User: The target is a GATA-type domain-containing protein from Morchella.

Target sequence: MASADSSRVNDHVSSGSSSGQGAAPPALFEVVKVYPSRGPMTQYRLASATTFTCSRCQRQKTAKLVATRNGQWDALLCNGCYGFIISRE

Starting nanobody sequence: QVQLVESGGGLVQAGGSLRLSCGASGTVSSKGVMGWYRQASGKQRELVASIFSGEPTVYADSVKGRFTISRDNAKNTVYLQMNSLKPEDTAVYYCKAIFFSDDDLREYWGQGTQVTVSS

A model of the two together, with the target as the first chain:
């Protein structure tokens, strides 16, 4: 997977500039749908189930749904943590 | 499809108590966040309490110490025990659930139950 610091990965969903708070999605996280944002939170559907470590609960997950806070792809949230966060708002 | 059904609302005098119940019908994931929101006339809907296994229970500041949320996971039922009720607690109370798996996340709202606290 190409490094985020040397080049942007191809992204079929977003063509606009991201905020300065996180890296663009790596190619491993091929986004096929972006759900409407809820405050700083944005949920994404991936083309295939992808393994990541949730930045909040620290558990490894393999899933098609991931979320970011403030566009930060280096600190992904799993569905449980996303669900908990949006339930507080 | 999942439906949330609230019960236990009604008219109560200040200082009294009510217990709200909300059951989920249909096929649901055992993984989920359940909670209670309320909307007073002319105001935005606000979180009252939320429960999710493995996380601290969340309460609005205005209800801490008076309200207690609990959950029966075997029945997918959430409860709100409301003690020391005040006229300011008058609102429609809505049950909310977020059920999820690795590949899906669904939000559900109940139809609401009226709680009216008379002075």
């Amino acid at each position: 997977m190409a490094s985020a610091d040397s080049s942007r990965v191809n992204d079929h969903v977003s063509s606009g500039s991201s905020s300065g708070q996180g890296a663009a999605p790596p190619a491993l996280f091929e986004v096929v749908k972006v759900y409407p944002s809820r405050g700083p939170m944005t949920q994404y559907r991936l083309a295939s189930a992808t393994t990541f470590t949730c930045s909040r609960c620290q558990r490894q997950k393999t899933a098609k749904l991931v979320a970011t806070r403030n566009g930060q792809w280096d600190a992904l949230l799993c569905n449980g943590c996303y669900g908990f966060i949006i339930s507080r708002e | 499809q999942v439906q949330l059904v609230e019960s236990g609302g009604g008219l109560v005098q200040a200082g009294g108590s009510l217990r709200l119940s909300c059951g989920a019908s249909g096929t649901v994931s055992s993984k989920g966040v359940m909670g209670w929101y309320r909307q007073a006339s002319g105001k935005q809907r606000e979180l009252v309490a939320s429960i999710f296994s493995g996380e601290p229970t969340v309460y609005a500041d205005s209800v801490k110490g008076r309200f207690t949320i609990s959950r029966d996971n075997a029945k997918n039922t959430v409860y709100l025990q409301m003690n020391s009720l005040k006229p300011e607690d008058t609102a429609v109370y809505y049950c909310k659930a977020i059920f999820f798996s690795d590949d899906d996340l669904r939000e559900y709202w109940g139809q609401g139950t009226q709680v009216t606290v008379s002075s």

Reply: All structures and effects on binding here are a prediction model's estimates, presumably reasonable but not measured.

User: Numbering each chain sequentially, the first candidate changes binder Asp103 to Asn in CDR3. What happens?

Reply: Asp103 hydrogen-bonds through its backbone to target Arg45, and it lies against target Lys64 and bonds to that residue's backbone. The edit is predicted to weaken binding greatly. No reliable bound arrangement emerges. Asn is similar in size but neutral, so the negative charge may matter beside these basic residues. The starting sequence remains the working design.

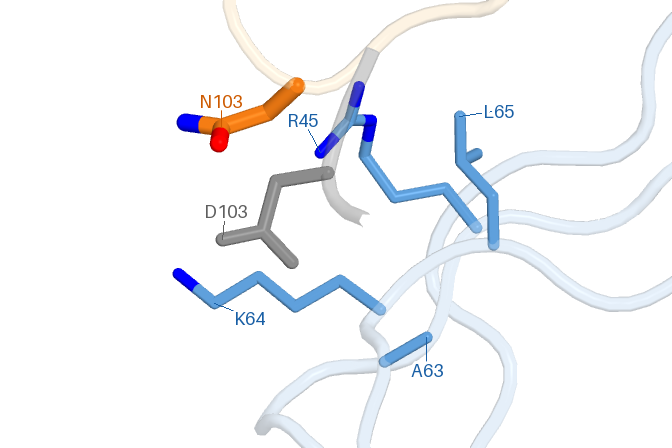
Asp103 to Asn, overlaid on the earlier pose, with the old side chain gray, the new one orange, and target Arg45, Ala63, Lys64 and Leu65 blue. The close-ups each come from a single predicted structure, whose polar contacts are dashed; the description keeps to bonds found in a majority of the models.

User: What about binder Val58 to Leu in CDR2?

Reply: Val58 rests against target Phe84 and Arg88. Predicted binding is sharply reduced, and the edit is dropped. The binder cannot be placed with confidence. Leu is also hydrophobic, but its longer shape may fit poorly among the present neighbors.

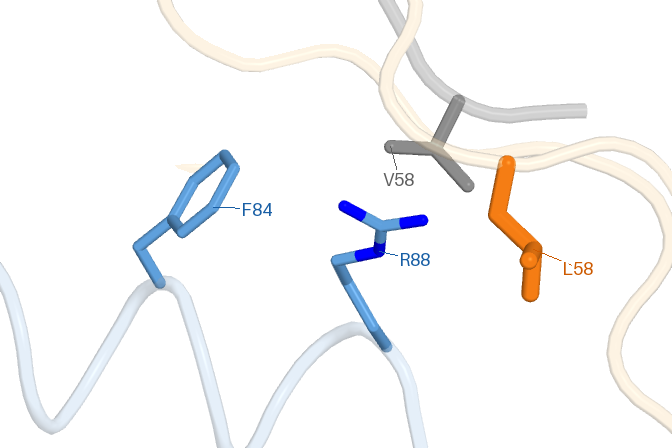
Val58 to Leu beside target Phe84 and Arg88.

User: How does the binder fare with Phe52 to His, Phe100 to Tyr and Asp103 to Ala?

Reply: Phe52 touches target Gly80 and Phe84, Phe100 touches target Asn79 and Gly80, and Asp103 holds target Arg45 and Lys64. Together the edits are predicted to weaken binding severely, and none is kept. The pose is uncertain. Making two rings more polar and removing a charge could each contribute.

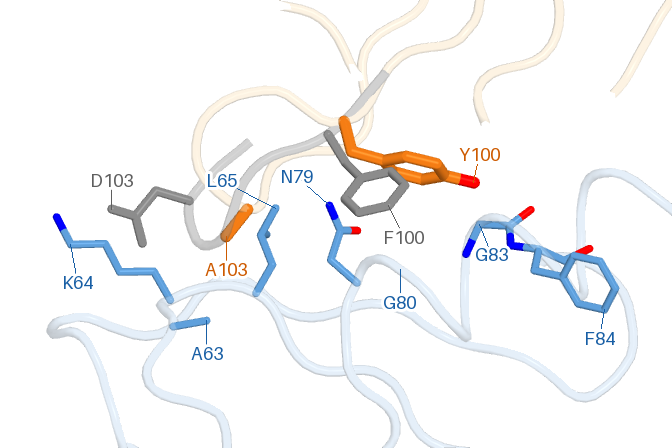
Phe100 to Tyr and Asp103 to Ala, with target residues including Lys64, Asn79 and Gly80.

User: And binder Phe52 to Val, Asp102 to Gly and Asp103 to Asn?

Reply: Phe52 and Asp103 have the contacts just described, while Asp102 touches target Ala63 and pairs backbone to backbone with target Lys64 and Leu65. Predicted binding is greatly reduced, so the working design stands. No dependable pose appears. Asn103 was damaging alone and may suffice to explain this, leaving the other edits hard to judge.

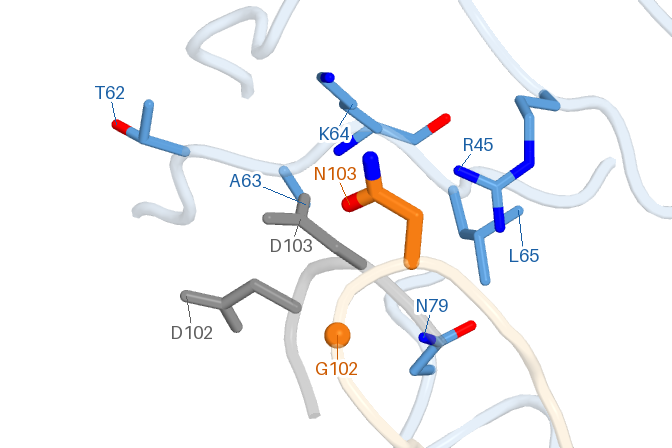
Asp103 to Asn and Asp102 to Gly, overlaid on the earlier pose near target Arg45, Ala63, Lys64 and Leu65.

User: What does binder Ser50 to Val do?

Reply: Ser50, in CDR2, hydrogen-bonds to target Ser87. This edit is predicted to strengthen binding greatly, and it joins the working design. Val50 sits against target Phe84 and Ser87. Nearby, binder Val33 gains contact with target Gly83, while it and binder Ile98 lose touch with Ser87. Covering this helix with a small hydrophobic side chain probably pays more than a hydrogen bond that water could also supply.

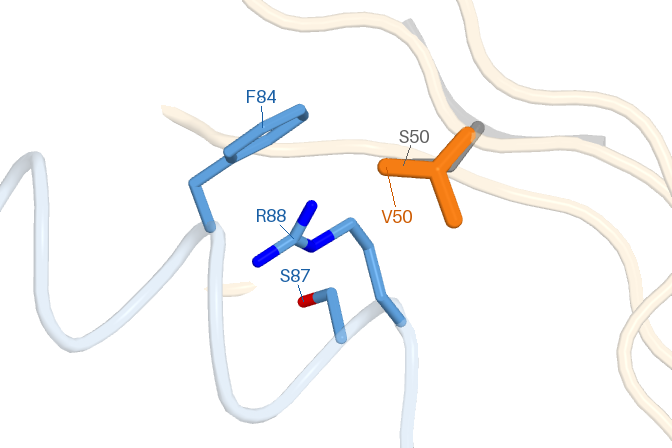
Ser50 to Val with target Phe84, Ser87 and Arg88.

User: What comes of binder Val58 to Phe?

Reply: Val58 still contacts target Phe84 and Arg88. Predicted binding is much reduced, so Val stays. There is no trustworthy pose to inspect, but the ring may be hard to accommodate with the rest of the interface as it stands.

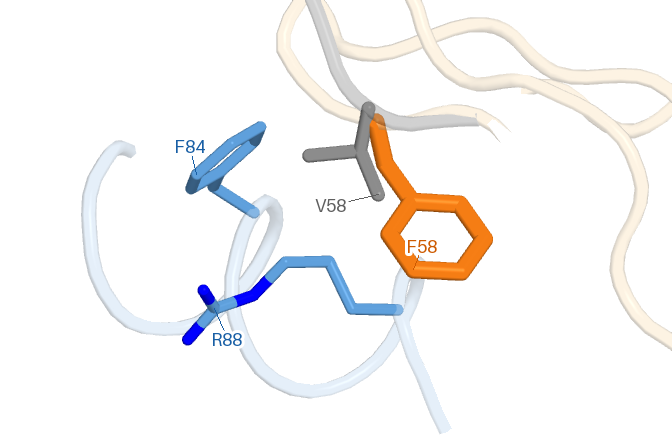
Val58 to Phe, superimposed on the earlier pose beside target Phe84 and Arg88.

User: Suppose binder Phe100 to Tyr is made alone?

Reply: Phe100, in CDR3, lies over target Asn79 and Gly80. The edit is predicted to weaken binding markedly and is discarded. The binder's placement becomes unclear. Tyr adds only a hydroxyl, which may lack room or a hydrogen-bonding partner this close to the helix.

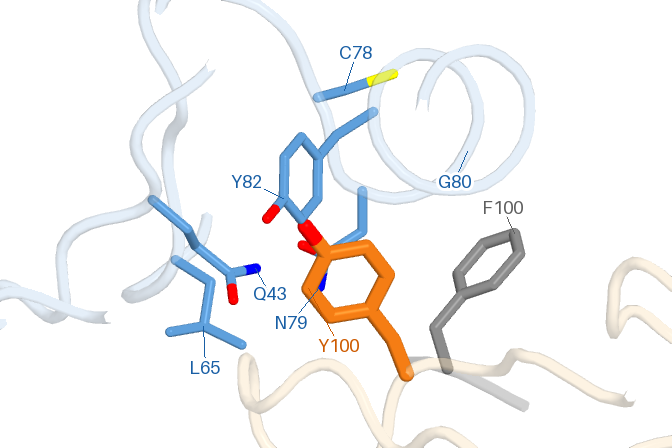
Phe100 to Tyr, laid over the earlier pose near target Asn79, Gly80 and Tyr82.

User: Another candidate combines binder Lys31 to Leu, Val33 to Ile and Leu105 to Ile. How does it do?

Reply: In CDR1, Lys31 has no lasting target contact and Val33 touches target Gly83 and Phe84. In CDR3, Leu105 meets target Asn79 and Tyr82. Predicted binding is strongly reduced, and all three edits are dropped. Both isoleucines keep their predecessors' partners, and Leu31 finds no steady one. However, binder Asp102 loses its backbone bond to target Lys64, and binder Asp103 stops leaning on that lysine. The altered shapes may shift CDR3, though no single edit can be blamed.

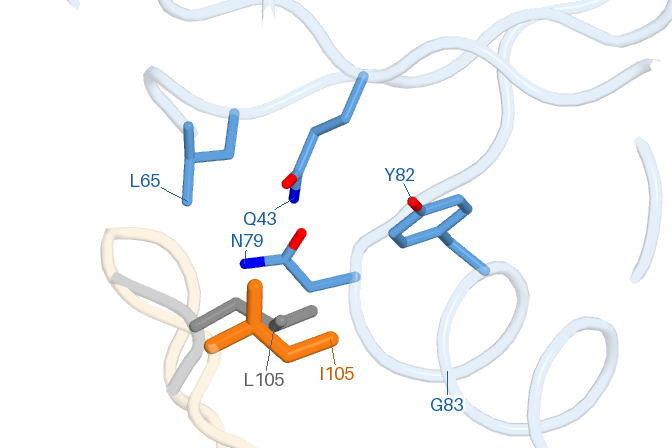
Leu105 to Ile among target Gln43, Leu65, Asn79, Tyr82 and Gly83.

User: What about binder Asp102 to Phe?

Reply: Asp102 touches target Ala63 and shares a backbone hydrogen bond with target Lys64. The edit is predicted to weaken binding greatly, so it is set aside. No convincing complex forms. In this sequence, the loop may be unable to house a ring while keeping its backbone paired.

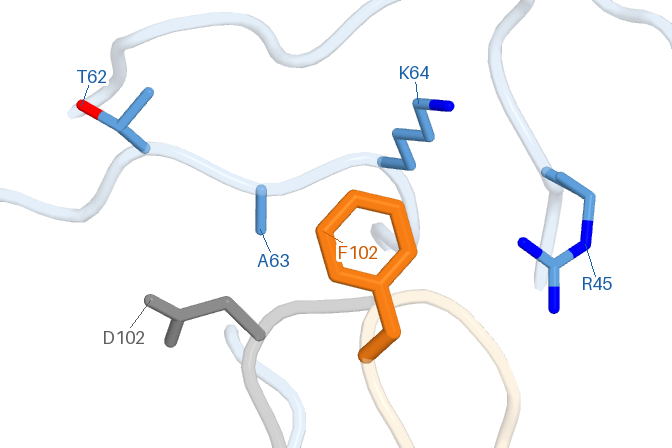
Asp102 to Phe, overlaid on the earlier pose with target Arg45, Thr62, Ala63 and Lys64.

User: And binder Glu55 to Thr?

Reply: Glu55, in CDR2, forms a salt bridge with target Arg56 and touches target Phe84. Predicted binding is steeply reduced, and Glu stays. The pose is unresolved, but Thr is short and neutral, so losing the charge pair is a plausible cause.

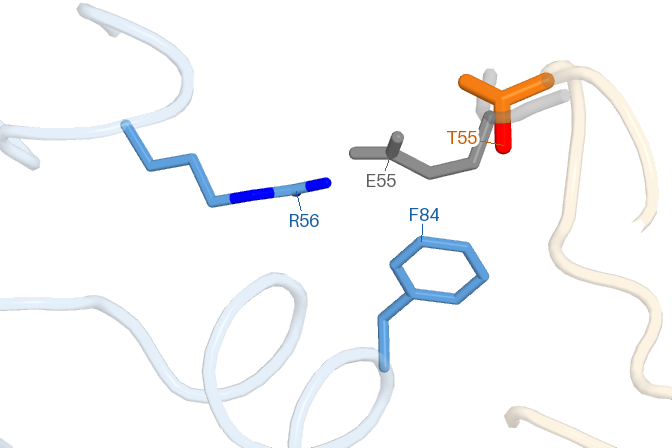
Glu55 to Thr, superimposed on the earlier pose near target Arg56 and Phe84.

User: How does binder Phe52 to Glu compare with the working design?

Reply: Phe52 covers target Gly80 and Phe84. Predicted binding is reduced, and the edit is not kept. Glu52 still reaches Phe84 but loses Gly80. A carboxylate probably suits this nonpolar patch poorly, because taking it out of water is costly.

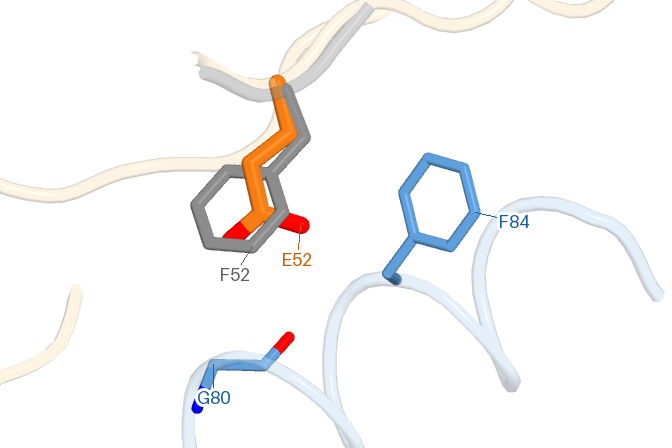
Phe52 to Glu with target Gly80 and Phe84.

User: What follows from binder Lys96 to Ser, Asp103 to Trp and Leu105 to Asn?

Reply: Lys96 sits near target Arg38, another positive charge. Asp103 engages target Arg45 and Lys64, and Leu105 touches target Asn79 and Tyr82. The set is predicted to weaken binding severely and is discarded. With no reliable pose, one guess is that losing the aspartate and a hydrophobic contact outweighs any relief from repulsion.

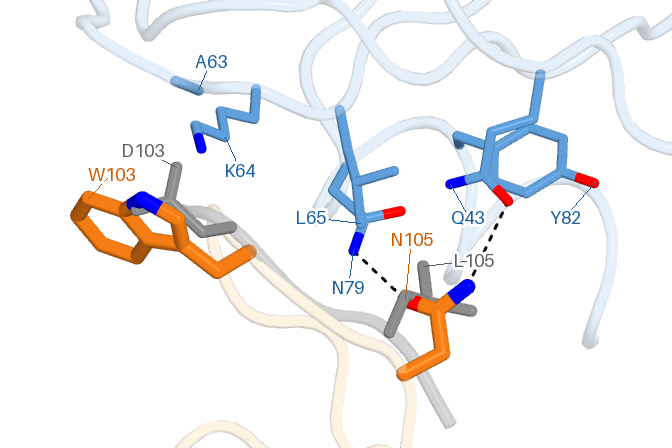
Asp103 to Trp and Leu105 to Asn, with target residues including Lys64, Asn79 and Tyr82.

User: And binder Glu55 to Gln, Val58 to Ile and Asp104 to Ser?

Reply: Glu55 pairs with target Arg56 and touches target Phe84, Val58 meets target Phe84 and Arg88, and the Asp104 backbone bonds to target Asn79. Predicted binding is greatly reduced, leaving the working design as it is. The binder finds no definite position. Neutralizing residue 55 may be part of the cause, as with Thr, but the edits are not separated.

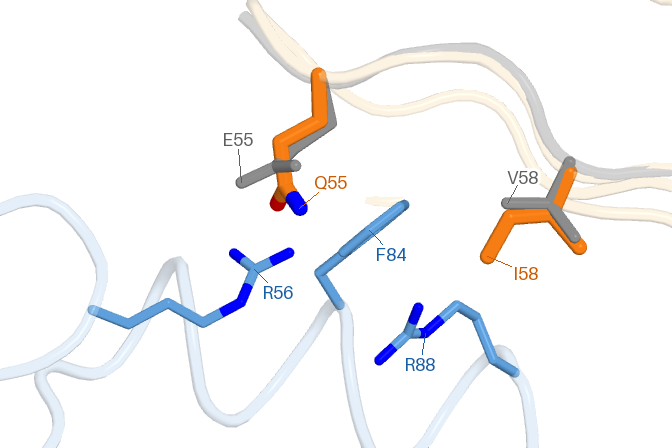
Glu55 to Gln and Val58 to Ile, overlaid on the earlier pose with target Arg56, Phe84 and Arg88.

User: What does binder Lys96 to Val do alone?

Reply: Lys96, at the base of CDR3, lies close to the like charge of target Arg38. Replacing it is predicted to weaken binding sharply, so Lys stays. No clear pose results, and the earlier contacts do not explain why removing an apparent repulsion hurts.

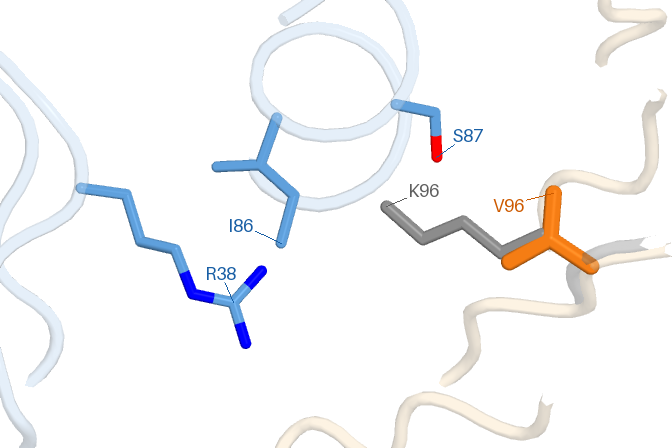
Lys96 to Val, laid over the earlier pose near target Arg38, Ile86 and Ser87.

User: How about binder Phe52 to Leu, Val58 to Phe and Leu105 to Phe?

Reply: Phe52 contacts target Gly80 and Phe84, Val58 target Phe84 and Arg88, and Leu105 target Asn79 and Tyr82. Predicted binding is improved, and all three edits enter the working design.

Leu52 keeps both partners, Phe58 rests on Arg88, and Phe105 adds target Gln43, Gly83 and Ile86 to the old contacts. Binder Lys96 gains a hydrogen bond to target Ser87, while binder Glu55 leaves Phe84 and binder Asp104 loses its bond to Asn79. The broader reach of Phe105 may drive the gain, though it is not isolated. Phe58 was harmful alone, so its effect appears to depend on its companions, perhaps the smaller Leu52.

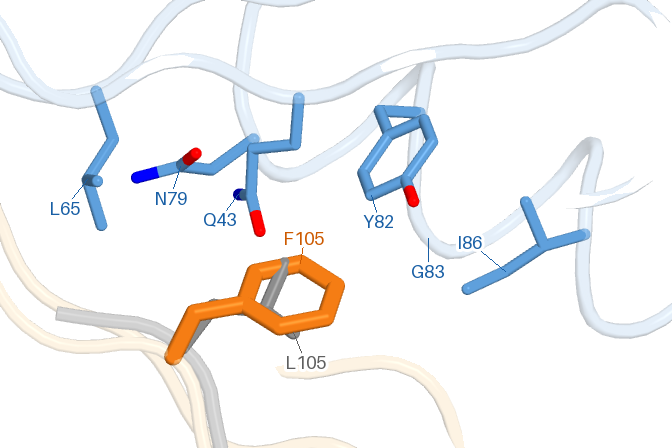
Leu105 to Phe among target Gln43, Leu65, Asn79, Tyr82, Gly83 and Ile86.

User: What happens with binder Glu55 to Thr, Phe100 to Tyr and Asp102 to Phe?

Reply: Glu55 now lacks a steady target partner. Phe100 covers target Asn79 and Gly80, and Asp102 meets target Ala63 and the Lys64 backbone. The trio is predicted to weaken binding greatly and is dropped. The pose is uncertain. Each edit was harmful alone earlier, so any could contribute.

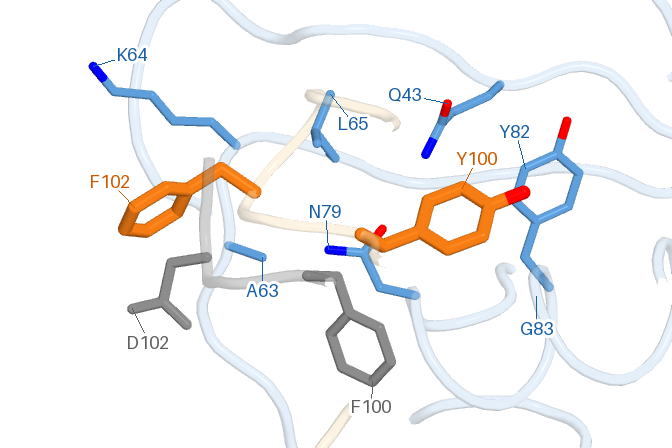
Phe100 to Tyr and Asp102 to Phe, overlaid on the earlier pose near target Ala63, Lys64, Asn79 and Tyr82.

User: And binder Gly32 to Asn, Glu55 to Thr and Asp102 to Phe?

Reply: Neither Gly32, in CDR1, nor Glu55 consistently touches the target, while Asp102 contacts target Ala63 and Lys64. Predicted binding is much reduced, and nothing carries forward. No credible pose emerges. Replacing glycine could restrict CDR1, but the other two edits might account for the loss.

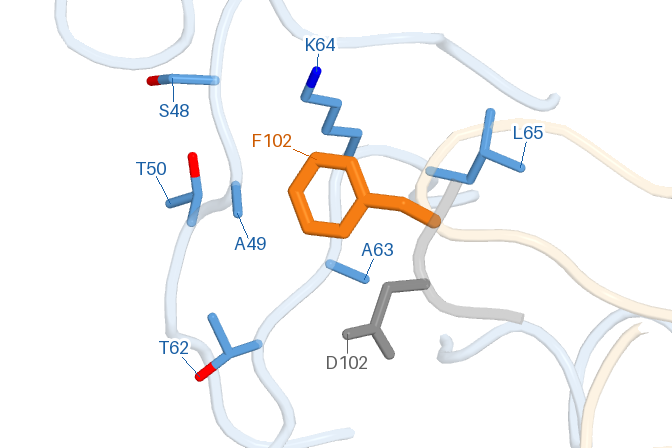
Asp102 to Phe, superimposed on the earlier pose near target Ala49, Thr62, Ala63 and Lys64.

User: What about binder Ile51 to Val, Thr57 to Pro and Asp102 to Phe?

Reply: Ile51 and Thr57, in CDR2, only graze target Phe84. Asp102 touches target Ala63 and bonds to the target Lys64 backbone. This combination is predicted to strengthen binding and becomes the working design.

Val51 still just brushes Phe84, and Pro57 has no stable target contact. Phe102 keeps the backbone bond and lies against Lys64 in place of Ala63. Proline may stiffen CDR2 in a helpful shape, but the contacts do not explain why Phe102 is accepted here and not in earlier candidates. The gain belongs to the set.

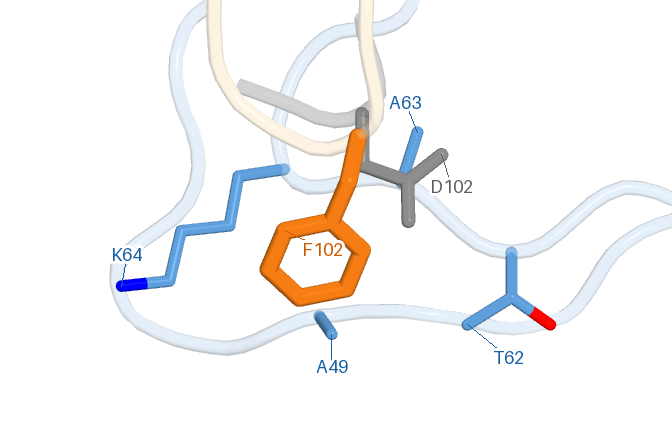
Asp102 to Phe with target Ala49, Thr62, Ala63 and Lys64.

User: How does the binder fare with Leu52 to Phe, Glu55 to Leu and Phe58 to Leu?

Reply: In the working design, Leu52 touches target Gly80 and Phe84, Glu55 again pairs with target Arg56, and Phe58 meets target Phe84 and Arg88. Predicted binding is severely reduced, so the edits are dropped. The binder cannot be reliably positioned. Leu55 cannot form the salt bridge, and rearranging the bulk around Phe84 may add to the cost.

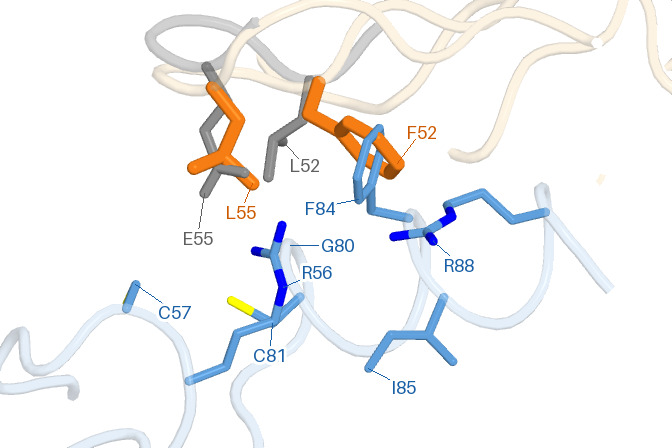
Leu52 to Phe and Glu55 to Leu, overlaid on the earlier pose near target Arg56, Gly80, Phe84 and Arg88.

User: Which design is best overall?

Reply: It carries Ser50 to Val, Ile51 to Val, Phe52 to Leu, Thr57 to Pro, Val58 to Phe, Asp102 to Phe and Leu105 to Phe. Predicted binding is greatly improved over the start, and the interface is modelled with confidence.

Final sequence: QVQLVESGGGLVQAGGSLRLSCGASGTVSSKGVMGWYRQASGKQRELVAVVLSGEPPFYADSVKGRFTISRDNAKNTVYLQMNSLKPEDTAVYYCKAIFFSFDDFREYWGQGTQVTVSS

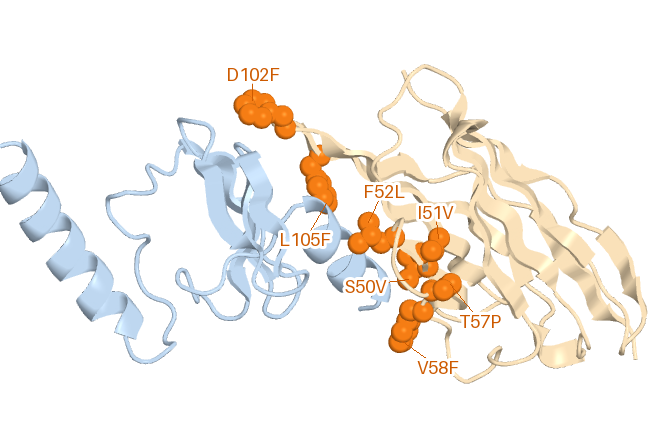
The whole final complex, with the target pale blue, the binder pale orange and side chains that differ from the start as orange spheres.

User: What does this target want from a binder?

Reply: The predictions favor hydrophobic cover over the target helix from Asn79 to Arg88. Binder Val33, Val50, Leu52 and Phe58 surround target Phe84, while binder Ile98, Phe100 and Phe105 cover the adjoining helix surface. A small nonpolar residue at binder position 50 has the clearest support. Leu52, Phe58 and Phe105 are favored as a group, as are Val51, Pro57 and Phe102.

Around that patch, the predictions favor keeping binder Glu55 opposite target Arg56, binder Asp103 beside target Arg45 and Lys64, and the CDR3 backbone bond to Lys64. Binder Lys96 is preferred despite the nearby target Arg38, which pairs with the unedited binder Glu107.

On the binder, they argue against a negative charge at 52, an added hydroxyl at 100, neutral replacements at 55, 96 or 103, and introducing Phe at 58 or 102 without the accompanying edits.